# Fitting a minibinder to a bacterial MPN domain

How can a small protein cover an oily patch that is ringed with positive charge? This site on a bacterial MPN domain-containing protein is mostly helical, with leucines and a phenylalanine lying among arginines. Nonpolar groups favor burial, while charges need water or a partner. All structures and outcomes here are computed predictions, and none comes from an experiment.

Target sequence: MRGPEDVFRHFHPRLRDARQEQFLVVLLDGRHRVLGEARASEGTLTASLVHPREVFRPALREGAAAIVLVHNHPSGDPSPSTEDRAVTQRLVRAGELLGIQVLDHVVVAERGWRSLREDGAWADS

Starting binder, 64 residues: SEEEQRLMNELFGEMLELLEEYPGYSPAQRKEARKEMRKNMRARGFRTERAEEDEREDEEEERR

Co-folded model of the target and the binder:
């Protein structure tokens, strides 16, 4: 899994027609090979529904060195919302504490995808 | 920023709870993970009462 396009190709067929928002975590080893994936939430995304604990528990279990966040917009519009950005910041900061890097958050929708890292909203500082 | 500081304080506590409940760690591994988290918190420029309290608890335990 080398970039947001790879994420899109993998997840778009699975998520493009989904009627509910799903928040998925791709678990990666130190060479960014996929160890597995986990679902952290289903239904409307809010900061209270996507808990860092639920994202990072499977990461600890599988020994992940890094993760990629993926979720879909049933609307078909991949543009990140304010809530998407807030959830992303929260998870990035939790990963910094645990030493598990969040590489990107990719929003997938019928009309395409958006990488929050490439969108310029990614705050490492 | 003070908002980032508050977020980091909350997250430090949440991740401590995760480490406490994670069954795959031995006690030594859990203690090392907590130490690493305090190090990461400080490396990002954040200090909290929770991180300082956790450090004091480890120091007290080491004296026993």

The binder lays its first helix and the following loop across the site, while its second helix meets the target around Glu96 and Leu97. Each variant is compared with its parent, the best design so far. Replacements always refer to the binder.

## 1. What does L18M do?

Computed binding is essentially unchanged. The binder's Leu18, in the first helix, rests against target Phe56, Arg57 and Leu60. Flexible methionine keeps these neighbors and also reaches Arg53 and Leu98, but the wider reach brings no evident gain, so leucine stays.

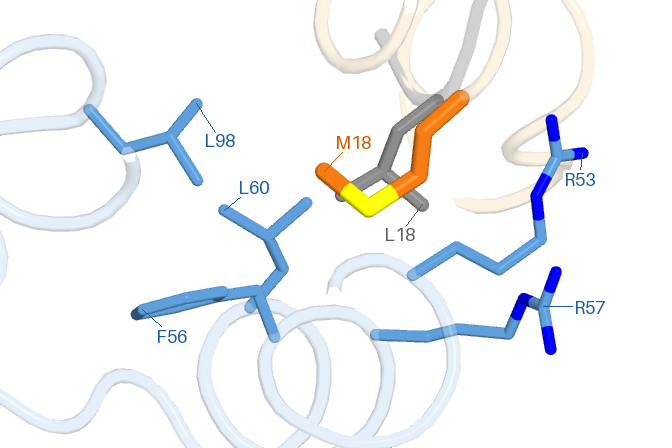
L18M beside target Arg53, Phe56, Arg57, Leu60 and Leu98, with the old side chain gray, the new one orange and target residues blue. The close-ups each come from a single predicted structure, whose polar contacts are dashed; the text goes by what most predictions agree on, which may be fewer bonds.

## 2. How do E4L, L18K and Y22N fare together?

Predicted affinity falls sharply, and no reliable bound arrangement emerges. In the parent, Glu4 pairs with target Arg93, Leu18 covers Phe56, and the loop's Tyr22 lies against Leu60 and Arg61. Lysine may be costly on an oily surface beside arginines, though the lost salt bridge and ring could also matter.

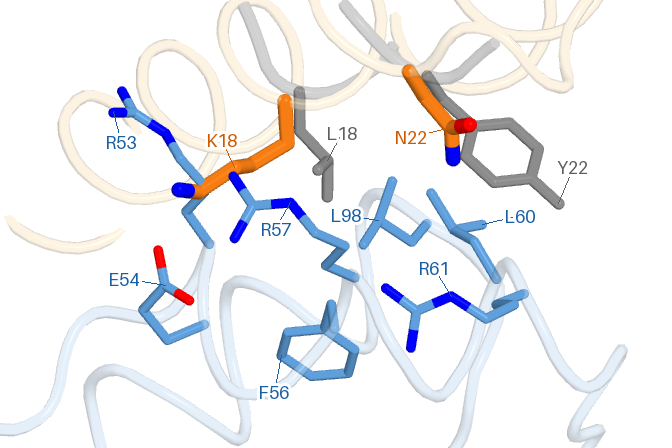
L18K and Y22N overlaid on the parent complex, near target Phe56, Arg57, Leu60 and Arg61.

## 3. What follows from M15Q, L18F and Y25M?

Computed binding goes down, and the binder sits differently. Its Met15 normally nestles among target Pro52, Ala94 and Leu98, whereas polar glutamine finds no lasting partner. Binder Phe18 only grazes target Leu97, and loop position 25 loses its faint touch on Leu60. Altered polarity and shape may both contribute.

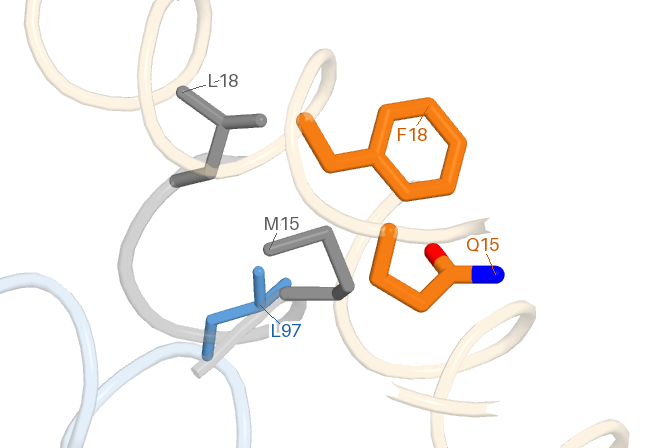
L18F and M15Q with target Leu97, the parent binder superimposed on the variant.

## 4. What about M15F, L19F and E21D?

The combination is expected to reduce affinity. Binder Phe15 adds contacts with target Phe56 and Leu97, but Phe19 only brushes Leu98, against which leucine sat firmly. Shorter Asp21 loses the salt bridges to target Arg53 and Arg57, and the binder's Leu11, Leu18 and Tyr22 each give up a contact. The rings may crowd their neighbors.

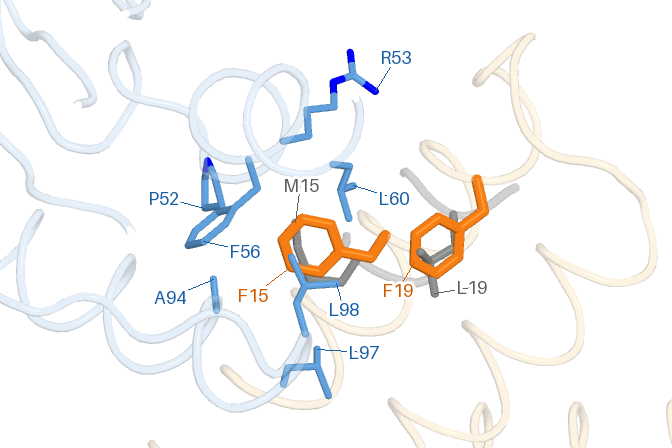
M15F and L19F among target Pro52, Phe56, Leu60, Leu97 and Leu98.

## 5. Where do L7W, M15L and M41W lead?

They are predicted to destabilize the complex. Both tryptophans keep their predecessors' target partners: Gln89, Arg90 and Arg93 for position 7, and Leu97 for position 41. Binder Leu15 trades target Pro52 for Leu97, and binder Glu10 loses its salt bridge to Arg90. The first helix may be seated less well.

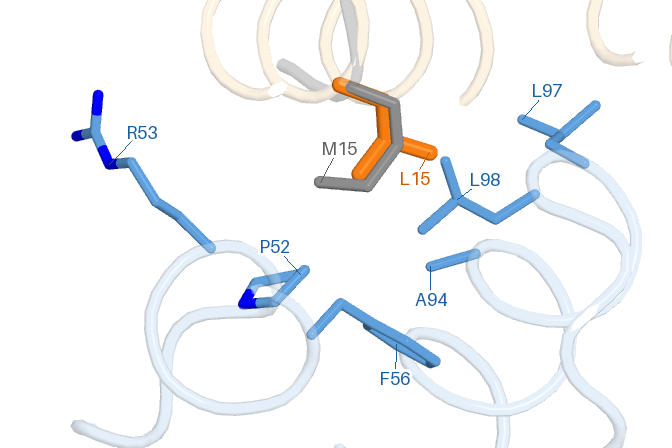
M15L near target Pro52, Ala94, Leu97 and Leu98.

## 6. What happens with E14D, L19K and E21D?

Computed binding drops steeply, leaving no dependable picture of the complex. The parent's Glu14 pairs with target Arg90, and its Glu21 with Arg53 and Arg57. Aspartate keeps the charge but may fall short of these partners, while lysine puts a charge where binder Leu19 met target Leu98.

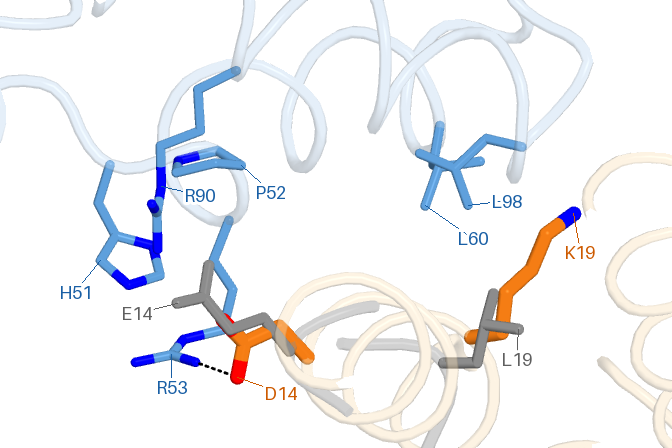
E14D and L19K near target Arg53, Leu60, Arg90 and Leu98.

## 7. How does the binder take M8Q, L11Y and E17M?

These replacements are expected to hurt badly, and the binder's placement becomes uncertain. Its Met8 had covered target Arg93 and Leu97, its Leu11 had fitted among Pro52, Arg90, Arg93 and Ala94, and its Glu17 had paired with Arg53. Added polarity, added bulk and a lost charge are all plausible causes.

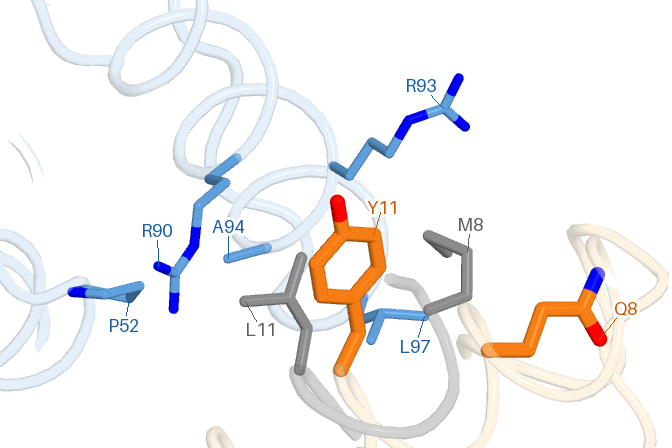
L11Y and M8Q around target Pro52, Arg90, Arg93, Ala94 and Leu97.

## 8. What does M41L do alone?

Predicted affinity rises, and this variant becomes the parent. Both side chains lie against target Leu97 from the binder's second helix, so the contacts do not explain the gain. Leucine is less flexible and may lose less freedom on settling into place.

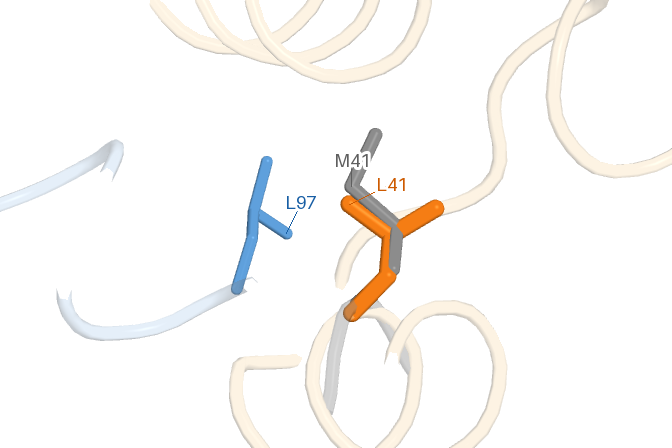
M41L beside target Leu97.

## 9. What comes of L7I, F12V and M15I?

Computed binding goes down. Binder position 7 loses its light touch on target Arg90 and Arg93, while Val12 skims Leu97 as phenylalanine did. Binder Ile15 exchanges target Pro52 for Leu97, and the salt bridge from binder Glu17 to Arg53 disappears. Side chains that branch near the backbone may suit these helical positions poorly.

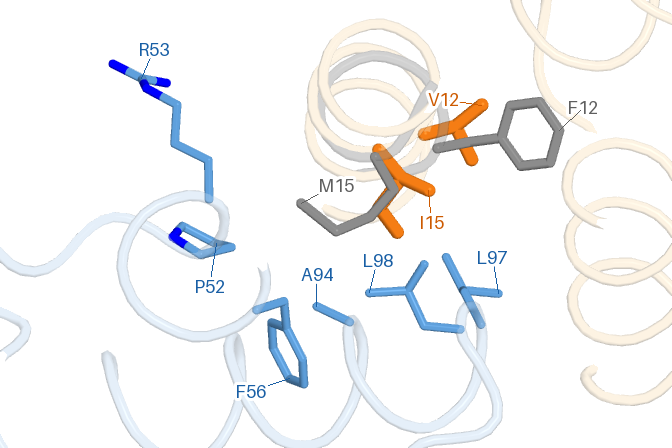
M15I and F12V near target Pro52, Ala94, Leu97 and Leu98.

## 10. What is the effect of L11M, E21D and N40K?

Predicted affinity falls a long way, with no trustworthy binding geometry. The parent's Asn40, in the second helix, hydrogen-bonds to the backbone of target Glu96 and Leu97, which lysine may be too long to reproduce. Reshaping binder Leu11 beside target Ala94 and shortening the arginine-binding Glu21 could add to the cost.

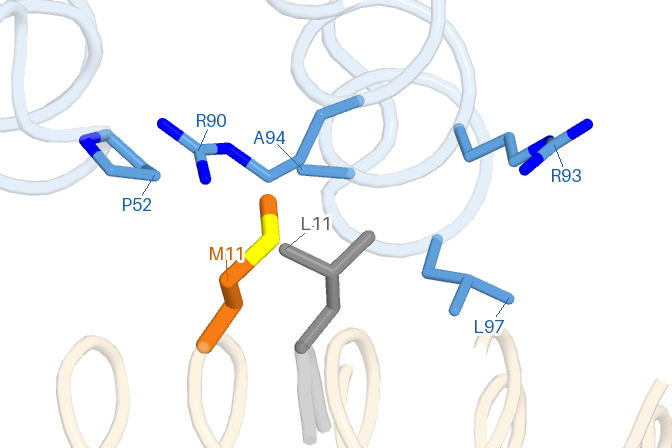
L11M among target Pro52, Arg90, Arg93, Ala94 and Leu97.

## 11. And M37P?

It is predicted to destabilize the complex severely, and no convincing placement remains. Binder Met37 reaches from the second helix to target Leu97 and Leu98. Proline lacks both that reach and the backbone hydrogen a helix needs, so it probably disturbs the fold too.

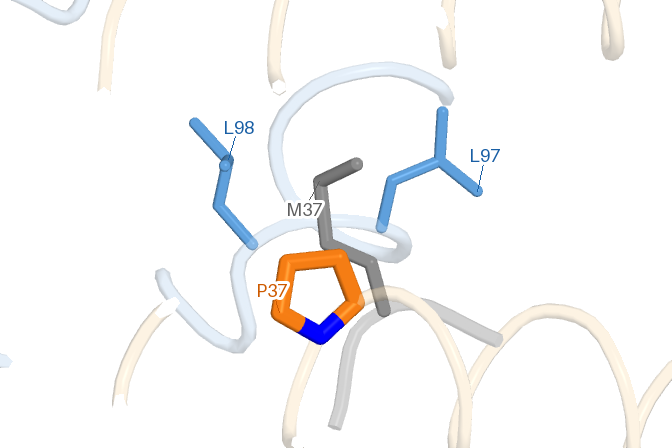
M37P near target Leu97 and Leu98.

## 12. How do Y22F, R44L and R64Q compare?

The set is expected to enhance affinity and is carried forward. Binder Phe22 stays against target Leu60 and Arg61, without tyrosine's hydrogen bond to the Leu60 backbone. Binder Leu44 keeps touching target Glu96 but gives up the salt bridge, and position 64 has no regular target contact either way. Those polar bonds may barely repay the cost of shedding water, though no replacement is tested alone.

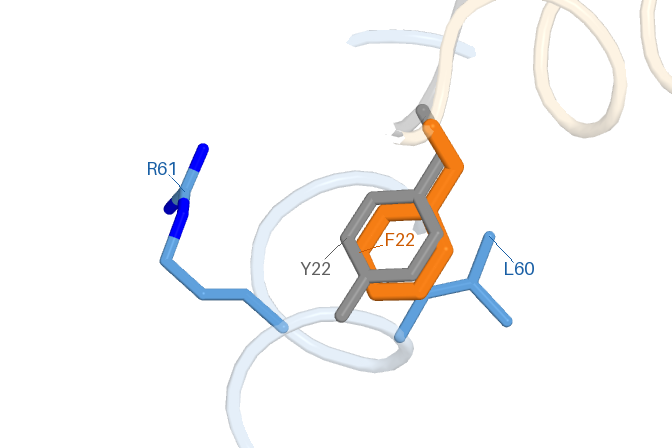
Y22F beside target Leu60 and Arg61.

## 13. What does M15K do?

Computed binding plunges, and the complex has no reliable structure. Lysine is long and flexible like methionine, but ends in a positive charge. The hollow formed by target Pro52, Ala94 and Leu98 offers no counter-charge, so burying it there is probably expensive.

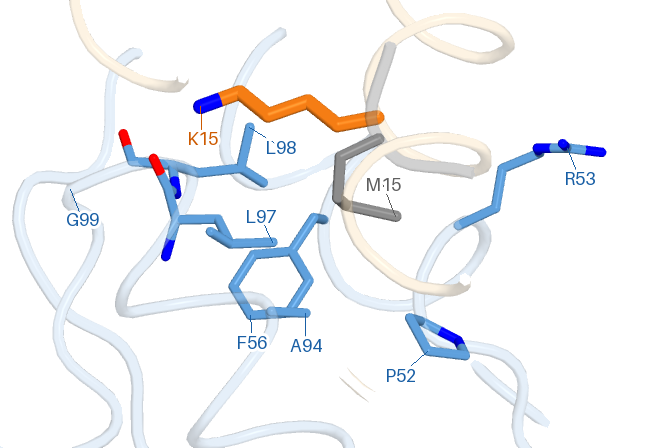
M15K overlaid on the parent complex, among target Pro52, Phe56, Ala94 and Leu98.

## 14. What results from Q5N, L7F and L19I?

Predicted affinity rises, making this the new parent. Binder Leu7 only grazed target Arg90, whereas Phe7 lies against both Arg90 and Arg93. Binder Ile19 still meets target Leu98, position 5 remains without a partner, and binder Leu11 shifts from Arg90 to Leu97. An aromatic face suits arginine and may help, although the larger tryptophan brought no gain in variant 5's combination.

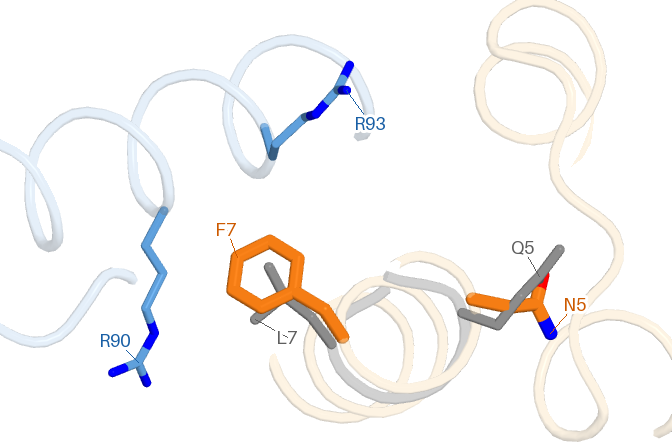
L7F and Q5N with target Arg90 and Arg93.

## 15. What about N9D, E20S and R30K?

Computed binding holds about level, and the parent is kept. None of these helical binder positions consistently touches the target before or after, which probably explains the tolerance. Binder Met37 loses its contact with target Leu97 at no evident cost.

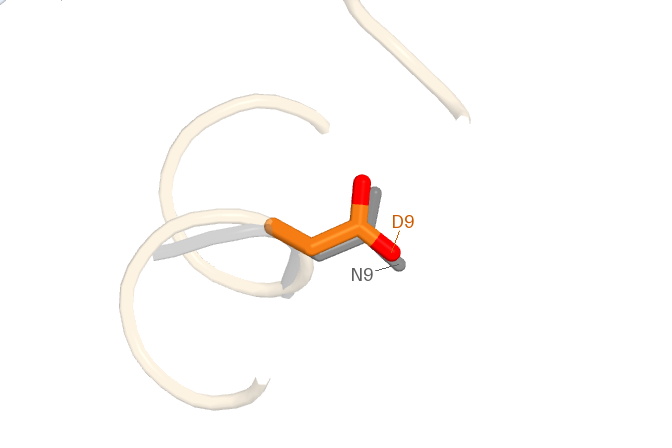
N9D, with no target residue close enough to be drawn.

## 16. How do F7G, F22V and L41G fare?

They are expected to reduce affinity greatly, so the parent stands. Binder Gly7 and Gly41 scarcely reach target Arg90 and Leu97, respectively, and binder Val22 keeps Leu60 but loses Arg61. Less surface is covered, and glycine may also loosen both helices.

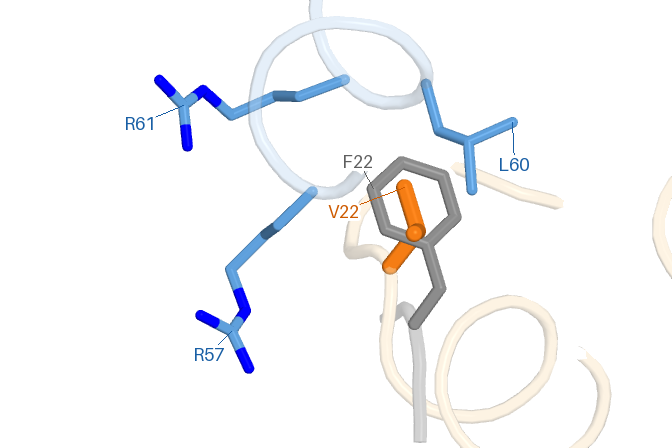
F22V near target Arg57, Leu60 and Arg61.

## Which design comes out best?

Variant 14 does, with a confidently modelled interface and far better predicted binding than the start. It carries Q5N, L7F, L19I, Y22F, M41L, R44L and R64Q.

Final binder: SEEENRFMNELFGEMLELIEEFPGYSPAQRKEARKEMRKNLRALGFRTERAEEDEREDEEEERQ

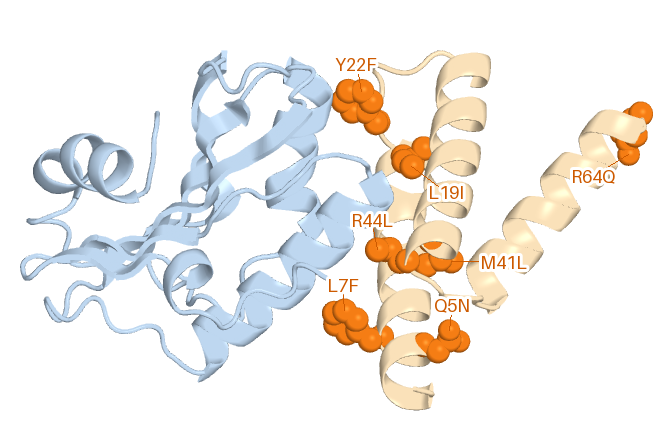
The final complex, with the target pale blue, the binder pale orange and side chains that differ from the start as orange spheres.

## What does this target want from a binder?

The predictions favor a nonpolar core over target Pro52, Phe56, Ala94, Leu97 and Leu98. On the binder, that means methionine at 8 and 15, leucine at 11, leucine or methionine at 18, and isoleucine or leucine at 19. From the second helix, Met37 and Leu41 cover target Leu97, while Asn40 bonds to the target backbone.

At the rim, the favored design sets Phe7 and Phe22 against target arginines, Leu44 against target Glu96, and Glu17 and Glu21 within reach of target Arg53. Much of this evidence comes from combined replacements, so individual preferences remain tentative.

The clearest things to avoid are lysine at binder position 15 and proline at 37, each very costly alone in the predictions. Combined variants also argue against lysine elsewhere in the core, aspartate at 21, and glycine at helical contact positions.